# Side-chain swaps in a minibinder for a DUF669 protein

The surface this binder covers, on a bacterial DUF669 domain-containing protein, spans a helical face, neighbouring strands and several loops. Exposed aromatic rings lie among charged side chains, many of them lysines and arginines.

Target: MTDEELKNITLSEEDLKESTYFTEGVHAVTITEAGFEKNPNGKVFLNVKVEGVNGEQGESRLWFTGAATPFSVDKIRKIFVHNAKDDDQKQKVRDFFKNMKSLYEMSQLIQKLPGKSCWYTVEKTEETYTDNNGDEKHRYERNIWSYEPKLKNKTDEVIEDIPEEVDLSEIPF

Starting binder, 72 residues: SLLDKEYDEEIMKKLYKILVEAAKDVDFSKLKVSDKRKQEIRENLERFGKGDYDYELDPQELDRMAEILFVQ

Computed backbone of the complex, before any changes:
């Protein structure tokens, strides 16, 4: 690329913003992106990206494989219902899902997910792995919810444990 | 609203039934979770099969179990 071409590509404050990650717990979030993807094994999921009130960045995967599919559909439906402005819109959302025939209709609907509010949880699991430095780390579960969830295994200690967000290749499907 | 809660409960009853039925075909020895977590899942499947639901906490556990049981 020429120097002039590079000069014509400006950088915004958003382009330069440093990312932060969610701590363990329950967070009020806004959905920023949503898109269908396949993993290396060919399994289909919806990747939902969220942003917290302090600029935290996070992701959650909703799987459309076998018996998992109806649970992912329910989660998306509930997010749209809870974000609907009135009962008429809630009923239109319910009717749209009743008439859905394929992921094509879902692919059109999920384009409206950015800007919706929901809840994001980060929960430490008992599963561990060894990082590149030889340190034992915990795997974390990351989920979105249409309602504020209650965490059964919330710790009583105030320990800020920032999960390793960027290593999505090591997260179980 | 109360109407939204009733709608969610009806759908959750359907999802609990789907979970319990589909879990019958799952080989628990192949799940990539701890033995403690496997036992918790078995206990929850037994409760759900009996219709013993906690409509506030079990929807969260339902989704976690579905990912563990069916996404592996």
């Amino acid at each position: 690329m020429t120097d002039e071409e590079l000069k014509n590509i400006t950088l915004s404050e958003e382009d330069l913003k440093e990312s932060t990650y969610f701590t363990e717990g329950v967070h009020a979030v806004t959905i920023t992106e949503a898109g269908f993807e396949k993993n290396p094994n060919g399994k289909v999921f919806l990747n939902v990206k969220v942003e917290g009130v302090n600029g935290e960045q996070g992701e959650s995967r909703l799987w459309f494989t076998g018996a998992a599919t109806p649970f992912s559909v329910d989660k998306i439906r509930k997010i749209f219902v809870h974000n609907a402005k009135d009962d008429d819109q809630k009923q239109k959302v319910r009717d749209f899902f009743k008439n859905m025939k394929s992921l094509y209709e879902m692919s059109q609907l999920i384009q409206k997910l950015p800007g919706k509010s929901c809840w994001y949880t980060v929960e430490k699991t008992e599963e561990t792995y060894t990082d590149n430095n030889g340190d034992e780390k915990h795997r974390y579960e990351r989920n979105i919810w249409s309602y504020e969830p209650k965490l059964k295994n919330k710790t009583d200690e105030v320990i800020e444990d920032i999960p390793e967000e960027v290593d999505l290749s090591e997260i179980p499907f | 609203s109360l109407l939204d809660k009733e709608y969610d409960e009806e759908i959750m009853k359907k999802l609990y039934k789907i979970l319990v039925e589909a879990a019958k075909d799952v080989d628990f020895s192949k799940l990539k979770v701890s033995d403690k977590r496997k036992q918790e899942i078995r206990e929850n499947l037994e409760r759900f099969g009996k219709g013993d639901y906690d409509y506030e906490l079990d929807p969260q556990e339902l989704d976690r179990m579905a990912e563990i049981l069916f996404v592996q």

All structures and binding outcomes here come from computation, not measurement. Each trial alters the current lead, the best design so far, and every swap is in the binder.

## Trial 1: L62F

L62, in the binder's third helix, rests against the target's F71. What happens with a ring in its place?

Prediction: The design ranks far worse and is set aside. It has no reliable docked position, perhaps because a rigid ring fits poorly beside F71.

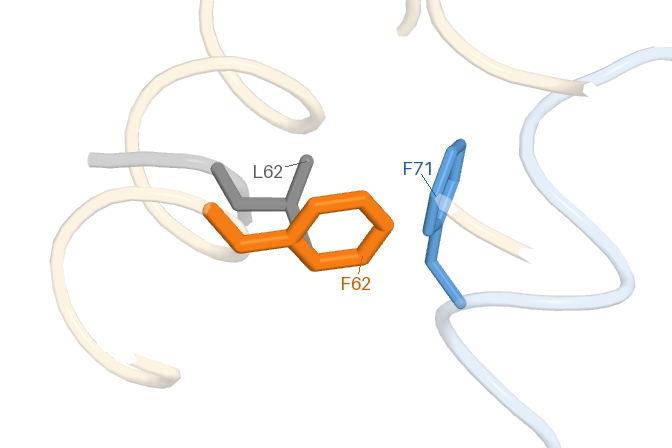
L62F beside the target's F71, with the old side chain gray, the new one orange and target residues blue. Only one of the repeated predictions is pictured each time, with dashes for its possible hydrogen bonds; the discussion ignores those that don't recur across predictions.

## Trial 2: D63G

The binder's D63, in helix 3, touches the target's W145 and forms a salt bridge with its K75. How does glycine compare?

Prediction: The rank hardly moves, and the lead keeps D63. Glycine makes no lasting contact, so the salt bridge appears dispensable.

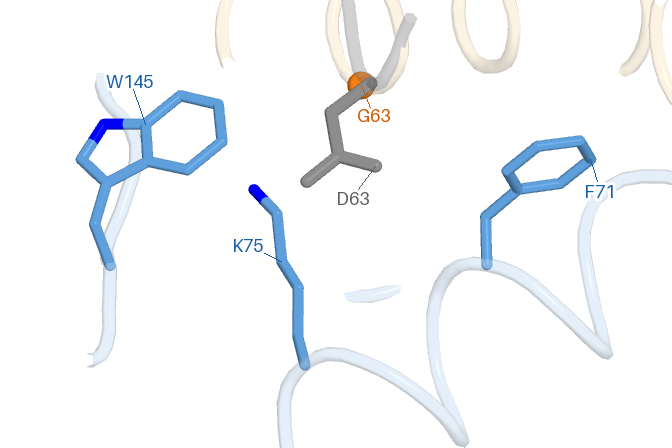
D63G with the target's F71, K75 and W145.

## Trial 3: I68Y

I68, late in helix 3, grazes the target's E141. What does tyrosine do here?

Prediction: The design ranks about level, and I68 stays. Tyrosine lies against E141 and hydrogen-bonds to it, but an exposed bond may gain little over bonding to water.

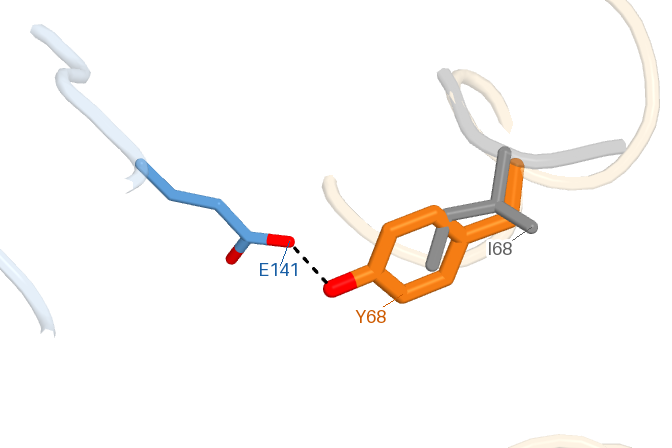
I68Y near the target's E141.

## Trial 4: D8K, L19V, L62M

In helix 1, D8 brushes the target's K78 and L19 meets its F71, as does L62 from helix 3. How do these swaps fare together?

Prediction: The variant ranks far lower and is dropped. Its placement is uncertain. Charge repulsion or a poorer fit around F71 could be responsible, but the swaps cannot be judged separately.

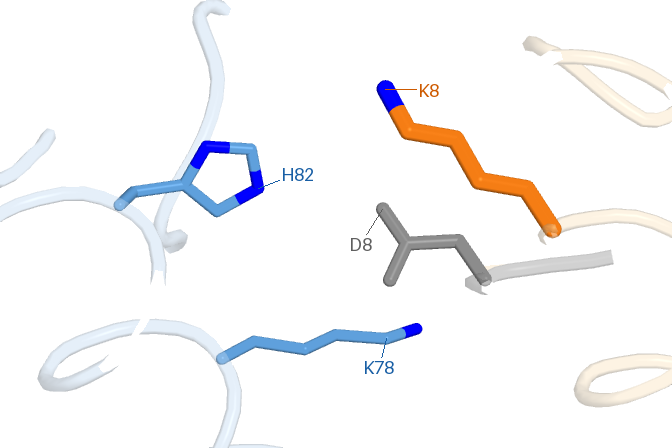
D8K near the target's K78 and H82, with the variant laid onto the earlier design's pose.

## Trial 5: L15I

L15, in helix 1, sits against the target's P70, F71 and D74. What follows from switching to its isomer?

Prediction: Computed binding falls sharply, so L15 stays. No dependable binding arrangement emerges. Isoleucine branches closer to the backbone, which suggests that shape matters here as well as hydrophobicity.

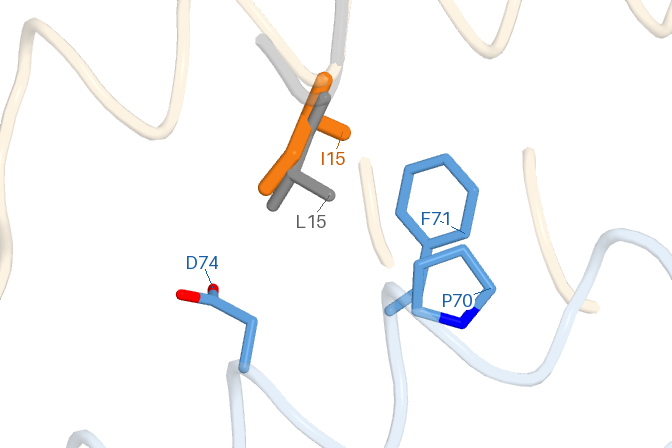
L15I laid onto the earlier design's pose, with the target's P70, F71 and D74.

## Trial 6: V33L, P59K, E67F

V33, in a loop, has no regular target contact. In helix 3, P59 skims the target's W145 and Y147, and E67 its W63 and N143. What does this combination do?

Prediction: Predicted binding is much stronger, and this becomes the current lead. K59 lies against the target's Y147, L33 grazes its E126, and F67 finds no consistent partner. The binder's K32, S34 and R64 gain polar links to the target's E127, E126 and K150 backbone, respectively, while D63 loses its hold on K75. Better seating against these loops may explain the gain, though no single swap can claim it.

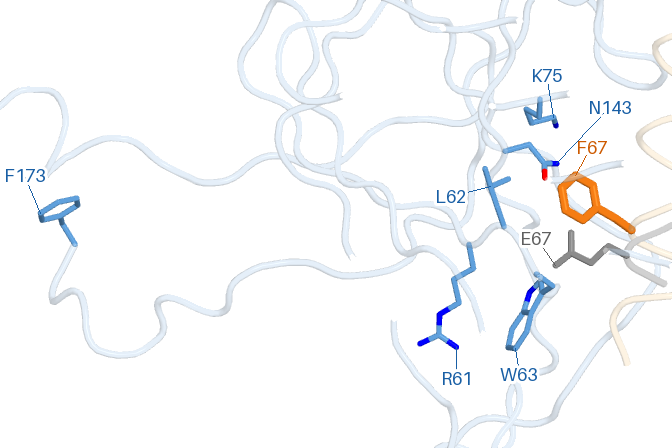
E67F amid target residues including W63, K75 and N143.

## Trial 7: Q60W

Q60, in helix 3, nestles among the target's W145, Y147, P149 and K150, hydrogen-bonding to the K150 backbone. How does tryptophan compare?

Prediction: It ranks far worse and is discarded. The hydrogen bond and Y147 contact disappear, as does the salt bridge from the binder's K32. The bulky ring probably unseats this part of the interface.

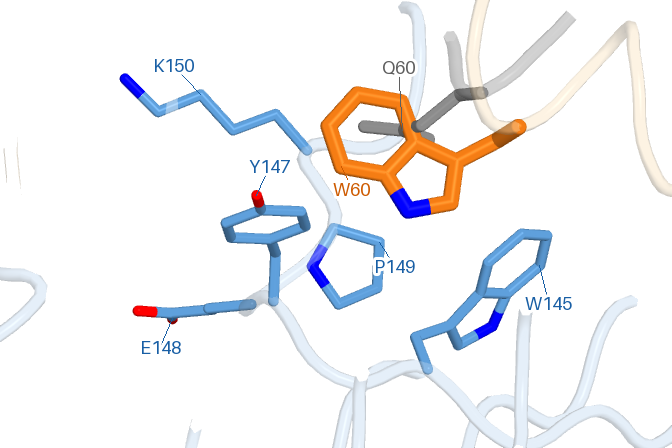
Q60W with the target's W145, Y147, P149 and K150.

## Trial 8: I18F, A22L, L33N

In helix 1, I18 touches the target's P70 and F71, and A22 just reaches its A67. The binder's loop residue L33 skims the target's E126. What comes of replacing all three?

Prediction: Computed binding goes down steeply, leaving the lead unchanged. L22 meets the target's A67, but F18 loses F71 and N33 loses E126. The polar links gained in trial 6 also vanish. Either crowding or a shifted loop could be the cause.

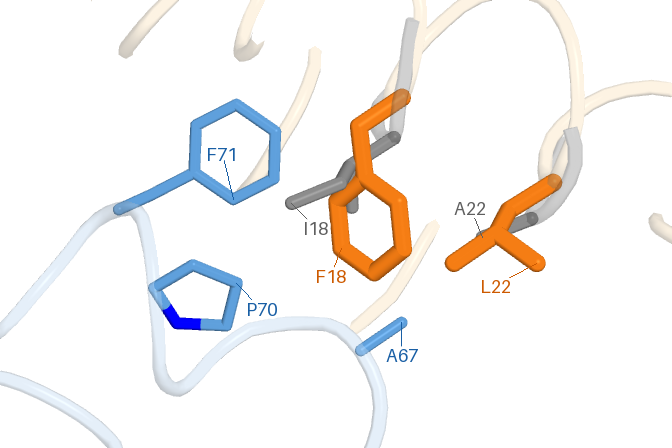
I18F and A22L facing the target's A67, P70 and F71.

## Trial 9: R37K

R37, in helix 2, sits near the target's like-charged K152. Does lysine make a difference?

Prediction: The rank is much the same, and R37 remains. Lysine grazes the target's E126 instead, while the binder's K32 loses its salt bridge, so small effects may cancel.

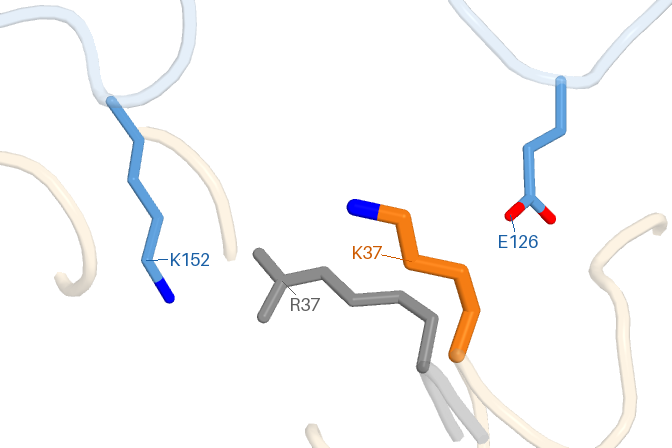
R37K with the target's E126 and K152.

## Trial 10: Q60E

The binder's Q60 bonds to the target's K150 backbone beside W145 and Y147. What if its amide becomes an acid?

Prediction: Predicted binding is weaker, so Q60 stays. Glutamate keeps a backbone hydrogen bond but no longer nestles against K150, and the binder's R64 loses its bond there. A charge may be costly in this partly enclosed spot.

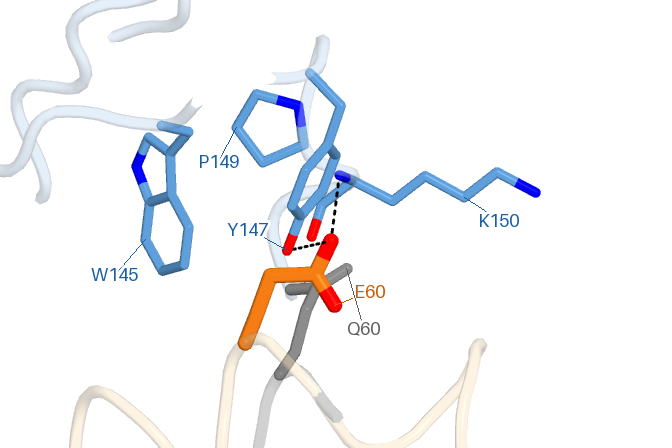
Q60E among the target's W145, Y147, P149 and K150.

## Trial 11: D8E

In the current lead, D8 of helix 1 forms a salt bridge with the target's R77. What does a longer acid do?

Prediction: The design ranks higher and takes the lead. E8 keeps the bridge, possibly with easier geometry. Elsewhere the binder's D63 regains its bridge to the target's K75 while other polar links lapse, so the contacts offer no clear explanation.

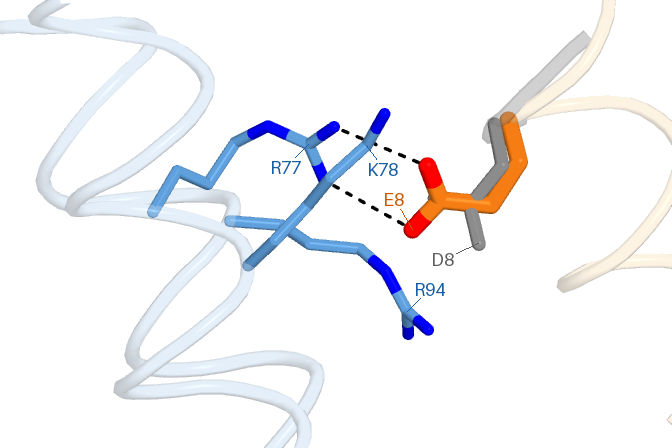
D8E with the target's R77, K78 and R94.

## Trial 12: V71I

V71, in the binder's tail, leans on the target's W63. How does a slightly larger side chain fare?

Prediction: The rank is essentially unchanged, and V71 is retained. Isoleucine meets the same ring, which seems to accept either.

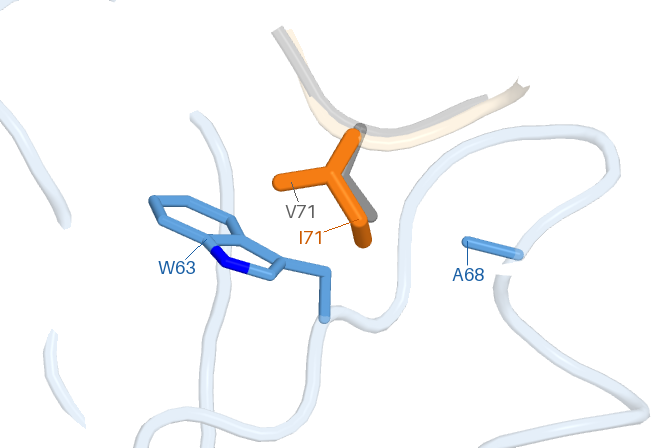
V71I beside the target's W63 and A68.

## Trial 13: L15Q

The binder's L15 touches the target's nonpolar P70 and F71 as well as its acidic D74. What does glutamine bring?

Prediction: It ranks lower and is not kept. Q15 hydrogen-bonds to D74 and still meets F71, but loses P70. The bond apparently cannot replace leucine's nonpolar fit.

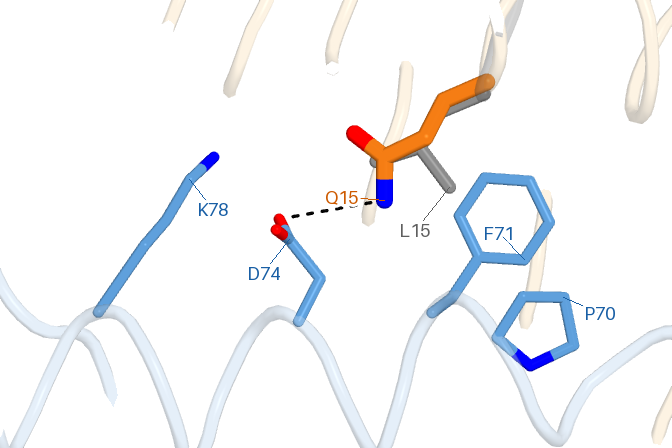
L15Q with the target's P70, F71, D74 and K78.

## Trial 14: I18V

The binder's I18 contacts the target's P70 and F71. What is the effect of trimming it?

Prediction: Computed binding holds about steady, and the lead keeps I18. Valine gives up P70 but still reaches F71, which may be enough.

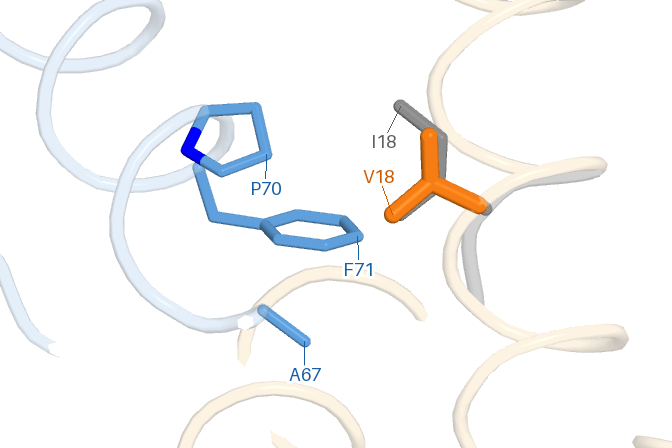
I18V with the target's A67, P70 and F71.

## Trial 15: E8M

The binder's E8 pairs with the target's R77. How does an uncharged chain compare?

Prediction: Computed binding goes down, and E8 stays. Methionine lies along the target's K78 with no salt bridge, suggesting that negative charge matters in this basic patch.

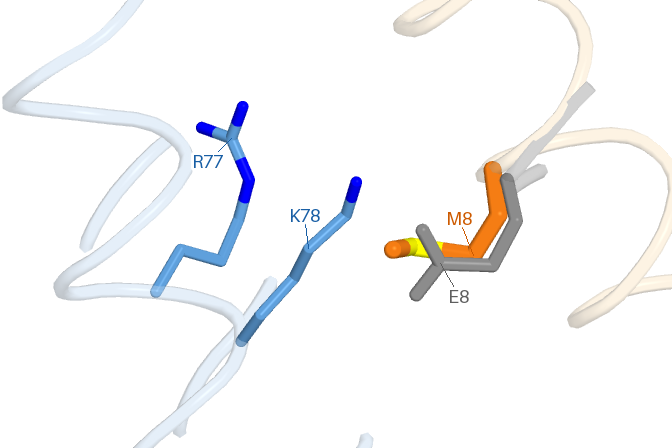
E8M near the target's R77 and K78.

## Trial 16: I11M

I11, in helix 1, rests on the target's R77. What changes with methionine?

Prediction: The design ranks about the same and is not adopted. M11 only brushes the target's D74 and R77, so close packing here seems to count for little.

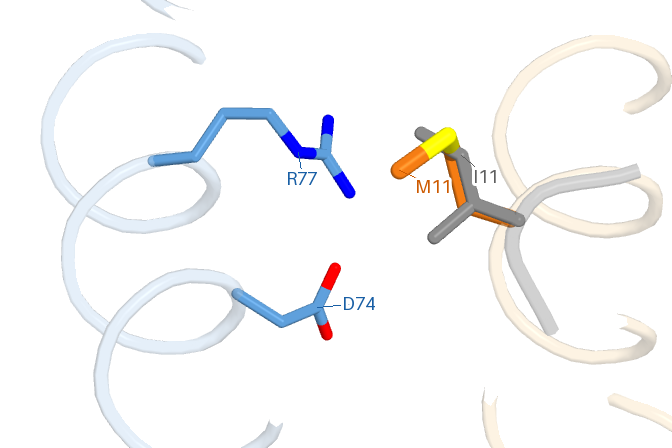
I11M near the target's D74 and R77.

## Trial 17: L62R

The binder's L62 adjoins the target's F71. What does arginine do there?

Prediction: The rank is similar, and L62 stays. Arginine keeps the F71 contact and forms a salt bridge with the target's D74, but nears its positive K78, so the effects may offset. Its flexible stem may fit where phenylalanine's ring could not.

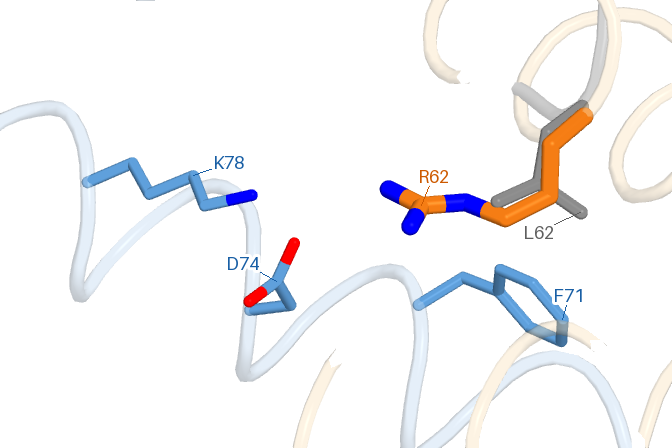
L62R with the target's F71, D74 and K78.

## Trial 18: F67E

In the current lead, F67 of helix 3 lies against the target's E141. What happens when the original glutamate returns?

Prediction: The design ranks better and becomes the lead. E67 only grazes the target's N143, while the binder's Q60 gains a backbone hydrogen bond with the target's Y147. The binder's I18 and L62 lose contact with F71. Glutamate may simply suit an exposed position, and trial 6's gain now seems likelier to stem from V33L, P59K or both.

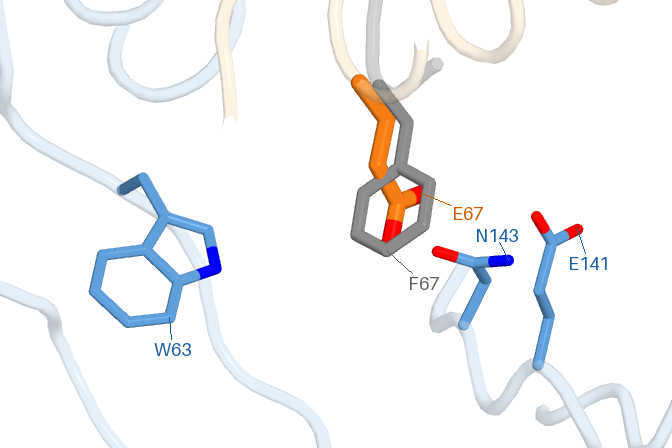
F67E with the target's W63, E141 and N143.

## The resulting design

The best design overall carries D8E, V33L and P59K. It ranks far above the start, with a confidently modelled interface.

Final binder: SLLDKEYEEEIMKKLYKILVEAAKDVDFSKLKLSDKRKQEIRENLERFGKGDYDYELDKQELDRMAEILFVQ

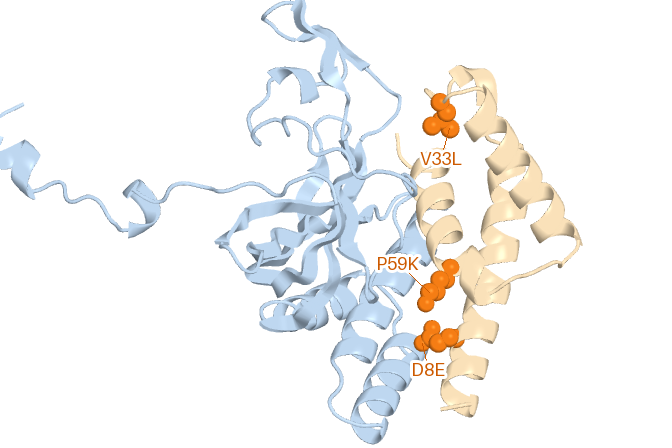
The whole final complex, with the target pale blue, the binder pale orange and side chains that differ from the start as orange spheres.

## What this target wants

The predictions favor nonpolar cover for the target's P70 and F71, with leucine at binder position 15 and support from I18, L19 and A66. Against the target's W145 to K150 stretch, they favor neutral, hydrogen-bonding glutamine at position 60. K59 and L33 are worth keeping together, although neither was tested alone.

Glutamate is preferred at binder position 8, facing the target's R77, and over phenylalanine at 67. In the model, the binder's D4, K32 and R64 add salt bridges to oppositely charged target residues, though these positions were never varied.

Binder positions 11, 18, 37, 63, 68 and 71 tolerate the single swaps tried, and 62 accepts arginine. The predictions argue against isoleucine or glutamine at 15, tryptophan or glutamate at 60, phenylalanine at 62, and giving up the negative charge at 8.